The surface in question is a helix and the neighbouring edge of a β-sheet on HypA, a hydrogenase maturation factor from Deferribacterales. The binder is a 71-residue miniprotein. Nothing here has been made or assayed, so all structures and binding effects are predictions.

Target sequence: MHEVGIAQNILDIAVESALNNKAEIINKIHVKIGRLAAVENDALLFAFDALKEGTIAANALLKIEDIPIKGRCTDCKHEDFYDEMFFSCKKCGSYKVELLTGEELNITEIEVD

Starting binder: QLILRIFFFRADGGNTVTLRLTVRRRDGSETRPLRATVDADSLDYYYYDDDISADDAAWLRRIARKYLRLR

Structure prediction before any mutation:
Amino acid sequence: MHEVGIAQNILDIAVESALNNKAEIINKIHVKIGRLAAVENDALLFAFDALKEGTIAANALLKIEDIPIKGRCTDCKHEDFYDEMFFSCKKCGSYKVELLTGEELNITEIEVD
Amino acid sequence: QLILRIFFFRADGGNTVTLRLTVRRRDGSETRPLRATVDADSLDYYYYDDDISADDAAWLRRIARKYLRLR
């Protein structure tokens, strides 16, 4: 998914939600982005800043929360954080690690007036 | 000032996504949640609370479609 398309979708959701609730301006849009979501934060911010012009989000801040990779070993139940996609349990060495977080790409909050 | 809270819930790692929307007012009160459930693969399945208005249902469908493009 290209960052321009993602930014456009974020903006569309925020604007439609604000208008549906009779708001006149968007001040902030909060998003969670997991490290496995394949999104470059700087590219997303650049695209958002370009696309927001002329909308009720023209002065809005896009606030990104980076979500780490968290996994749970299905053999020993140990939970831990990981830096990359291919990993083994840090406690027992099993490759049977279930992802708990890291794939997020969602809006969580829109602040409006 | 309003705060629009949009929560996305992945149902059991399956093909459905539940969207829950609330509005928090300045005094800390929140509206009753508006809910939609969408099949991420087909985009044909929606679940709404029984007393949802036609306008709110249309809004939730549009938001759910946009959310699925985000993913």

Every mutation is in the binder. The starting design is the current lead, and it has no reliable modelled position on the target.

Round 1 tries Leu2→Ile in the first strand + Leu70→Phe at the end of the helix, where neither leucine has a known partner. Predicted binding is essentially unchanged. These hydrophobic swaps leave the placement unresolved, and they are dropped.

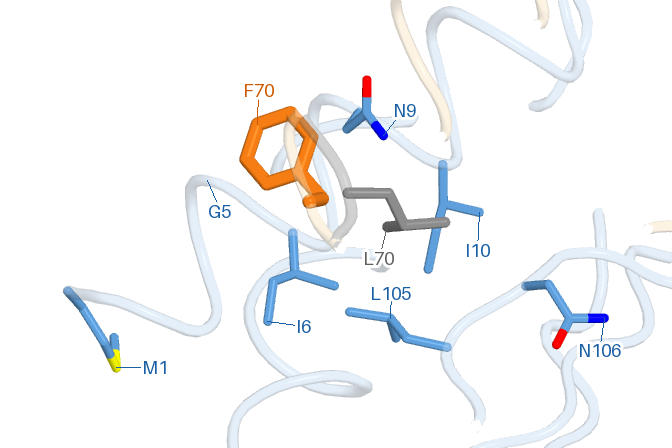
Leu70→Phe near target Ile6, Asn9 and Ile10, with the old side chain gray, the new one orange and target residues blue. Dashes in these pictures mark polar contacts in a single prediction; the discussion ignores those that don't recur across predictions.

Round 2 makes Leu4→Arg + Ile6→Leu in the strand and Arg62→Met + Lys66→Phe in the helix, again with no contacts to go on. The modelled interaction gets weaker. Without a settled complex, the cause cannot be traced.

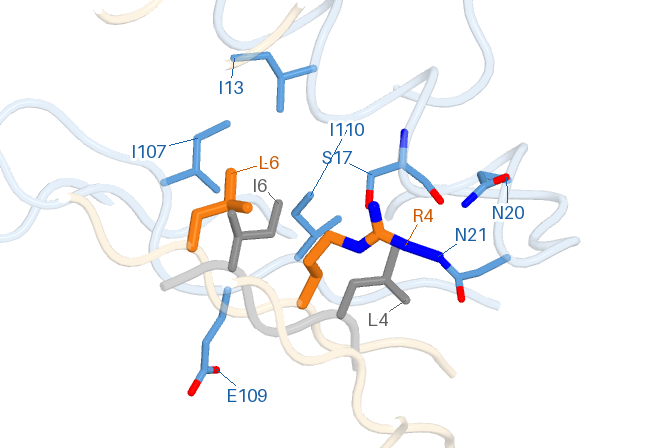
Leu4→Arg + Ile6→Leu near target Ser17, Asn21, Ile107 and Ile110.

Round 3 pairs Ile3→Thr + Lys66→Pro, at strand and helix positions with no established partners. Predicted binding is reduced, and placement stays uncertain. Proline may disrupt the helix, though it is not tested alone.

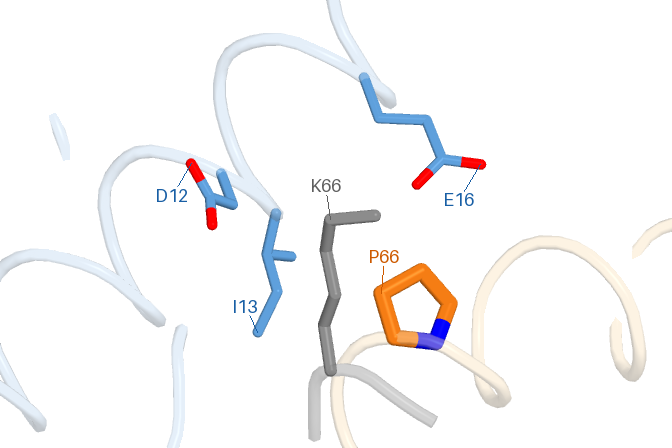
Lys66→Pro near target Asp12, Ile13 and Glu16.

Round 4 applies Ile3→Lys + Phe8→Tyr + Lys66→Arg + Leu70→Glu to the same unplaced lead. This is expected to be a weaker binder. Two hydrophobic residues become charged, but there is no dependable interface to show whether that matters.

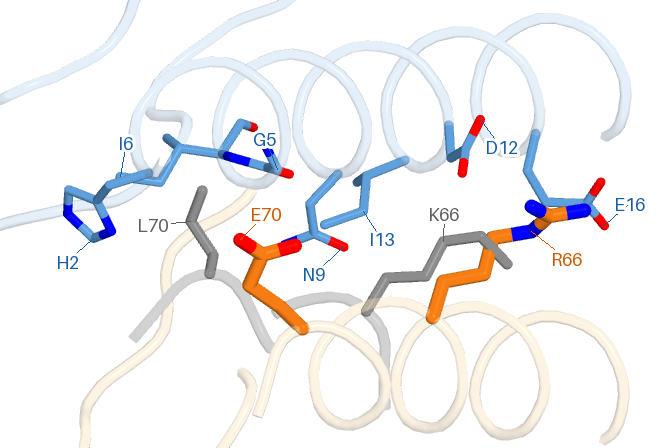
Lys66→Arg + Leu70→Glu near target Ile6, Asn9, Asp12 and Glu16.

Round 5 combines Ile3→Thr + Asp56→Thr + Ile63→Trp + Lys66→Ser, the last three in the helix and none with defined contacts. Predicted binding is reduced, with no structural explanation available. The starting design remains the current lead.

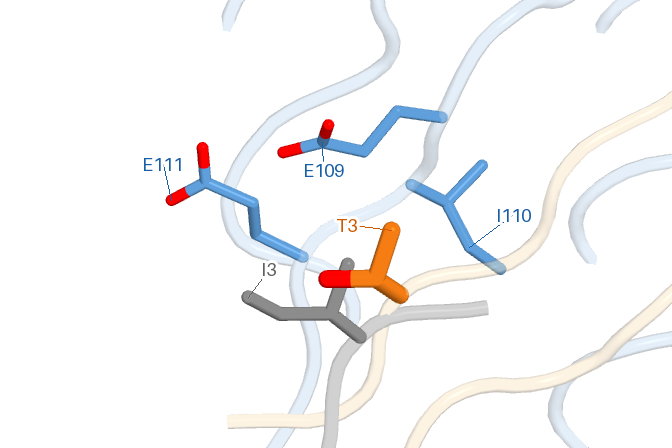
Ile3→Thr near target Glu109, Ile110 and Glu111.

Round 6 changes two helix neighbours that have no assigned partners, Arg69→Ala + Leu70→Met. The modelled interaction gets much stronger, and a defined complex appears. Met70 rests against target Ile6 and Asn9, while Ala69 only grazes Asn9. Flexible methionine may fit where branched leucine and rigid phenylalanine do not, or removing the arginine may help. Both mutations are kept.

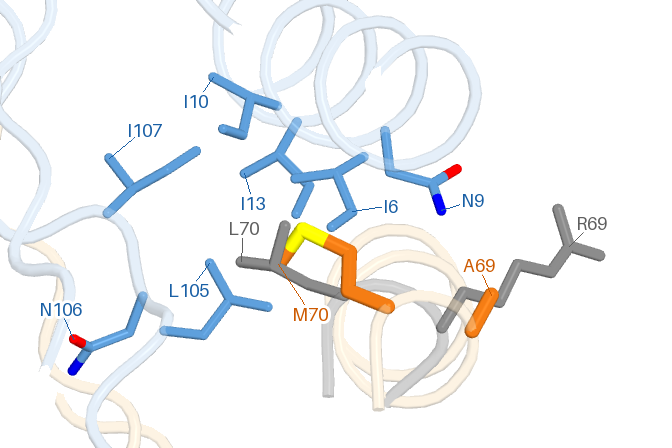
Arg69→Ala + Leu70→Met near target Ile6, Asn9, Ile10 and Leu105.

Round 7 is Leu4→Ile + Trp59→Phe. Leu4 lies against target Ser17, Asn21 and Ile110, and its backbone pairs with Ile110. Trp59, in the helix, contacts target Ser17 and Asn20 and hydrogen-bonds to the serine. Predicted binding is improved, making this the current lead. Ile4 keeps the backbone bond and now packs against target Val112 in place of Ile110. Phe59 gives up the hydrogen bond but adds contact with target Glu16. Better shape fit at either site could account for the gain.

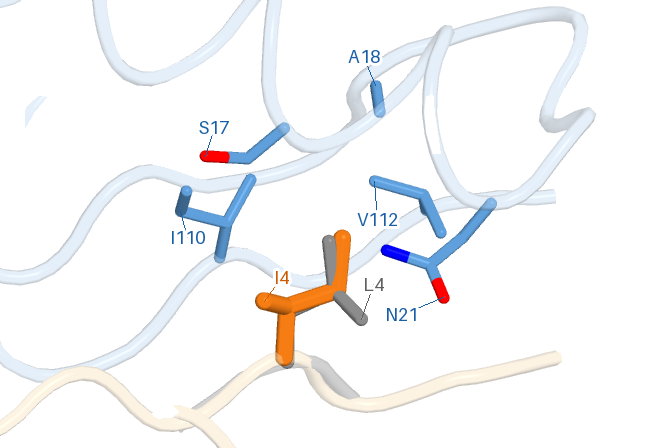
Leu4→Ile near target Ser17, Ala18, Asn21, Ile110 and Val112.

Round 8 tests Ile4→Thr + Arg62→Lys. Ile4 sits among target Ser17, Asn21 and Val112, and Arg62 forms a salt bridge from the helix to target Glu16. Predicted binding is about the same, so the lead stays. Lys62 preserves the bridge, but the binder shifts: Thr4 pairs its backbone with target Val112 instead of Ile110, and binder Ile3 moves against target Asn21, Ala23 and Val112. The strand seems to slip into another alignment, which may compensate for the lost packing.

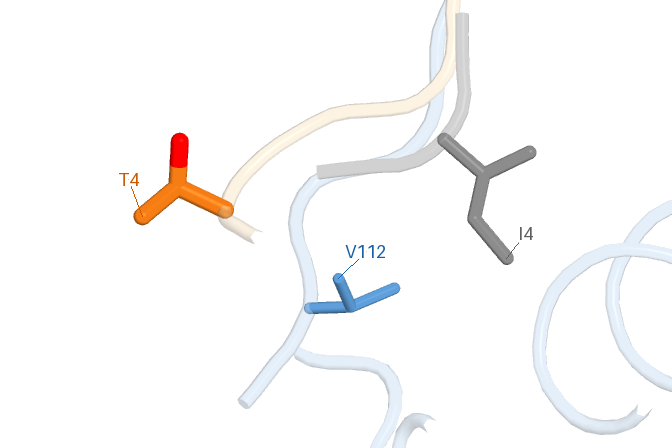
Ile4→Thr near target Val112, with the old binder laid onto the new pose.

Round 9 brings Arg5→Lys + Ala69→His. Arg5 makes a salt bridge with target Glu109, and Ala69 just reaches target Asn9. Predicted binding is unchanged, and neither mutation is retained. Lys5 touches Glu109 without the bridge, and His69 is as peripheral as alanine, suggesting that neither the bridge nor a small residue at 69 is essential.

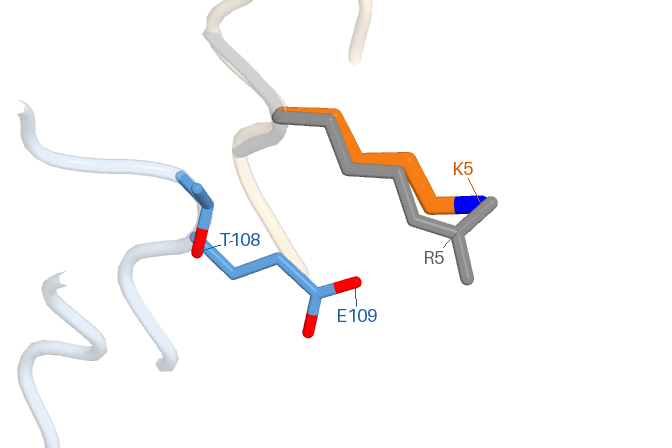
Arg5→Lys near target Thr108 and Glu109.

Round 10 makes one mutation, Leu2→Arg, where the leucine leans on target Val112 and pairs with its backbone. The result is expected to be a stronger binder and becomes the current lead. Arg2 keeps both interactions and adds a hydrogen bond to the backbone of target Asn21. Its long aliphatic stem probably substitutes for leucine while its charged tip reaches a carbonyl at the end of the target helix.

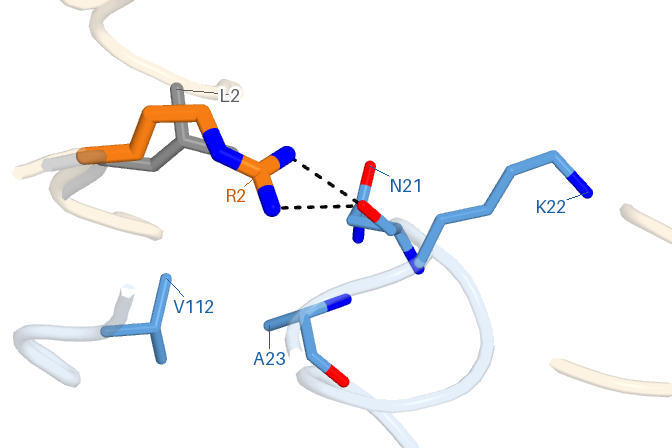
Leu2→Arg near target Asn21, Lys22, Ala23 and Val112.

Round 11 introduces Arg2→Asn + Leu34→Val + Asp55→Leu + Lys66→Phe. Arg2 links target Asn21 and Val112, and Leu34, in the third strand, brushes target Asn20. Asp55 has no lasting contact, while Lys66 lies on target Ile13 and forms a salt bridge with Asp12. Predicted binding is sharply reduced, and the binder no longer docks reliably. Asparagine may be too short to replace arginine, or phenylalanine too bulky at 66, but the four changes cannot be separated.

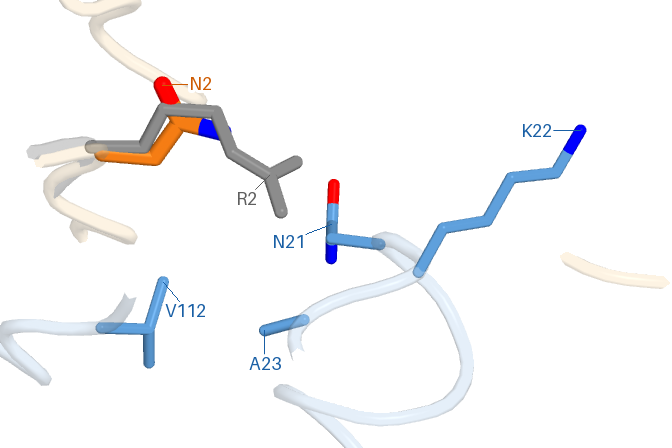
Arg2→Asn near target Asn21, Lys22, Ala23 and Val112.

Round 12 returns to the lead with Arg5→Gln + Ile6→Leu. Binder Arg5 has its bridge to target Glu109, and binder Ile6 makes only a backbone hydrogen bond to target Thr108. The modelled interaction gets stronger, and both mutations carry forward. Gln5 still touches Glu109, and Leu6 adds packing on target Ile107. Binder Ile4 and Met70 also gain target Ala18 and Ile10, respectively. Closer hydrophobic packing plausibly outweighs the lost bridge.

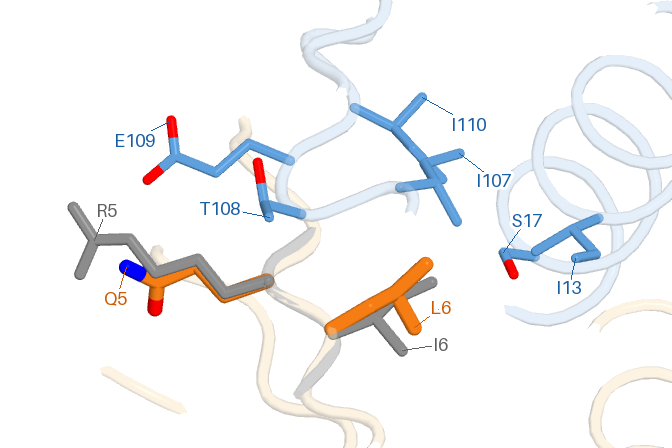
Arg5→Gln + Ile6→Leu near target Ile107, Thr108, Glu109 and Ile110.

Round 13 shortens two side chains, Ile4→Val + Val23→Ala. Ile4 now contacts target Ser17, Ala18, Asn21, Ile110 and Val112, while Val23, in the second strand, skims Asn21. This is expected to be a much weaker binder. Ala23 still skims Asn21, but Val4 touches only target Glu109, binder Ile3 pairs with target Val112, and Arg2 loses its bond to Asn21. The strand appears to slip again. Since slipping was tolerated with threonine, the cost may come from losing the newer Arg2 bond, or from Ala23 loosening the binder's fold.

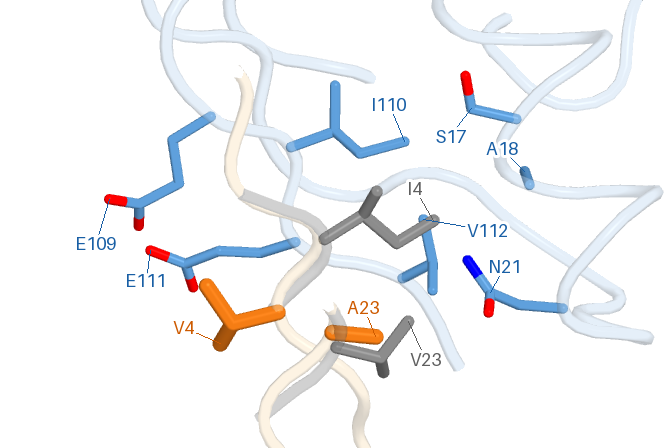
Ile4→Val + Val23→Ala near target Ser17, Asn21, Glu109 and Val112.

Round 14 tries Phe8→Asp + Asp56→Glu. Phe8, in the first strand, covers target Ile107, and Asp56 makes slight contact with target Asn20. Predicted binding is reduced. Asp8 touches target Asn106 instead, and Glu56 has no consistent partner. Binder Ile4 loses target Ser17 and Ala18, and Lys66 switches its bridge from target Asp12 to Glu16. A carboxylate is likely a poor replacement for a ring against isoleucine.

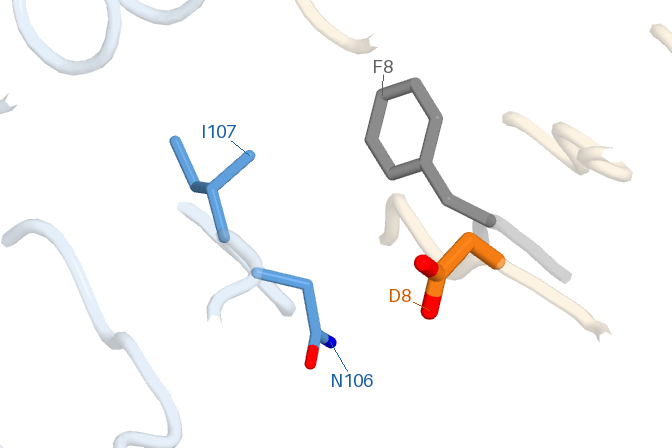
Phe8→Asp near target Asn106 and Ile107.

Round 15 is Ile4→Arg + Tyr67→Phe. Ile4 is nestled between the target's helix and strand, and Tyr67 rests on target Asn106. The modelled interaction gets far weaker. Phe67 keeps that contact, whereas Arg4 retains only its backbone bond to target Ile110 and packing on Asn21. Binder Arg2 and Leu6 lose side-chain contacts too. The likelier culprit is a long, charged residue in a largely nonpolar pocket.

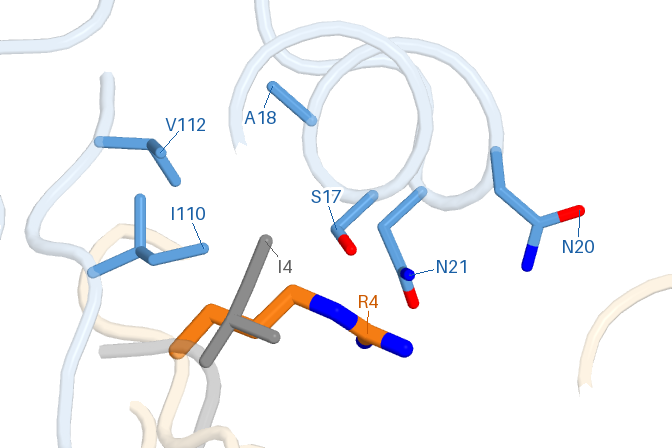
Ile4→Arg near target Ser17, Ala18, Asn21, Ile110 and Val112.

Round 16 combines Ile3→Val + Lys66→Ala + Tyr67→Trp + Arg71→Gln. Ile3 touches target Glu109, Lys66 engages target Asp12 and Ile13, Tyr67 lies on target Asn106, and the terminal Arg71 hydrogen-bonds to the backbone of target Glu103 and Leu105. Predicted binding is improved, and all four are kept. Val3 holds Glu109, Ala66 trades the salt bridge for a seat against Asn9 and Ile13, Trp67 adds a hydrogen bond to Asn106, and Gln71 retains the Leu105 bond. Binder Leu6 and Met70 also gain packing on target Thr108 and Asn106, respectively. The helix may seat more snugly, though no single mutation can take the credit.

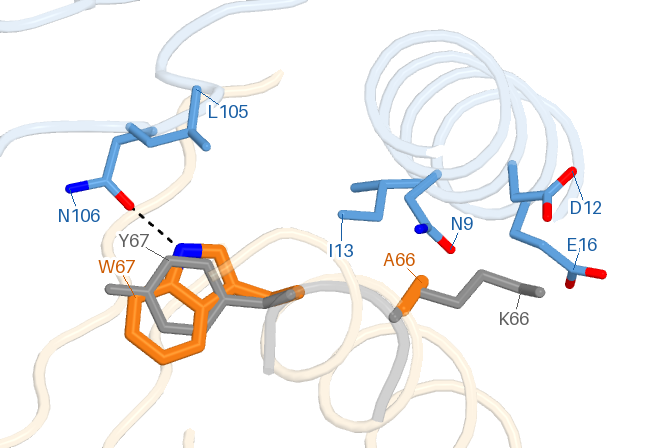
Lys66→Ala + Tyr67→Trp near target Asn9, Asp12, Ile13 and Asn106.

That design is the best overall, and is expected to be a much stronger binder than the starting one.

Final binder: QRVIQLFFFRADGGNTVTLRLTVRRRDGSETRPLRATVDADSLDYYYYDDDISADDAAFLRRIARAWLAMQ

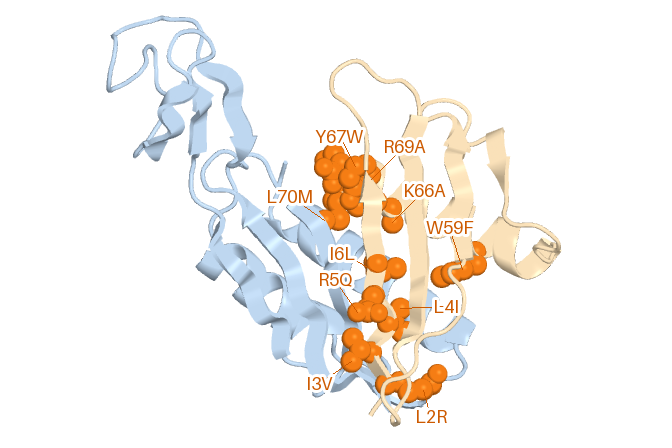
The whole final complex, with the target pale blue, the binder pale orange and side chains that differ from the start as orange spheres.

For this target, the predictions favor a strand that extends its sheet, with binder positions 2, 4 and 6 pairing along the backbone of target Val112, Ile110 and Thr108. They favor arginine at 2 to reach the backbone of target Asn21, isoleucine at 4 for the pocket around target Ala18, Ile110 and Val112, and leucine at 6 against target Ile107. Of these, only the arginine is tested in isolation.

Along the binder helix, the favored pattern is phenylalanine at 59 over target Ser17, a positive residue at 62 facing Glu16, and Ile63 with a small residue at 66 against Ile13. Tryptophan at 67 meets target Asn106, and methionine at 70 nests among target Ile6, Ile10 and Leu105. Salt bridges to target Glu109 and Asp12 look dispensable. The changes to be wary of, each seen only alongside other mutations, are a smaller or charged residue at 4, an acid at 8, a short side chain at 2 and a bulky ring at 66.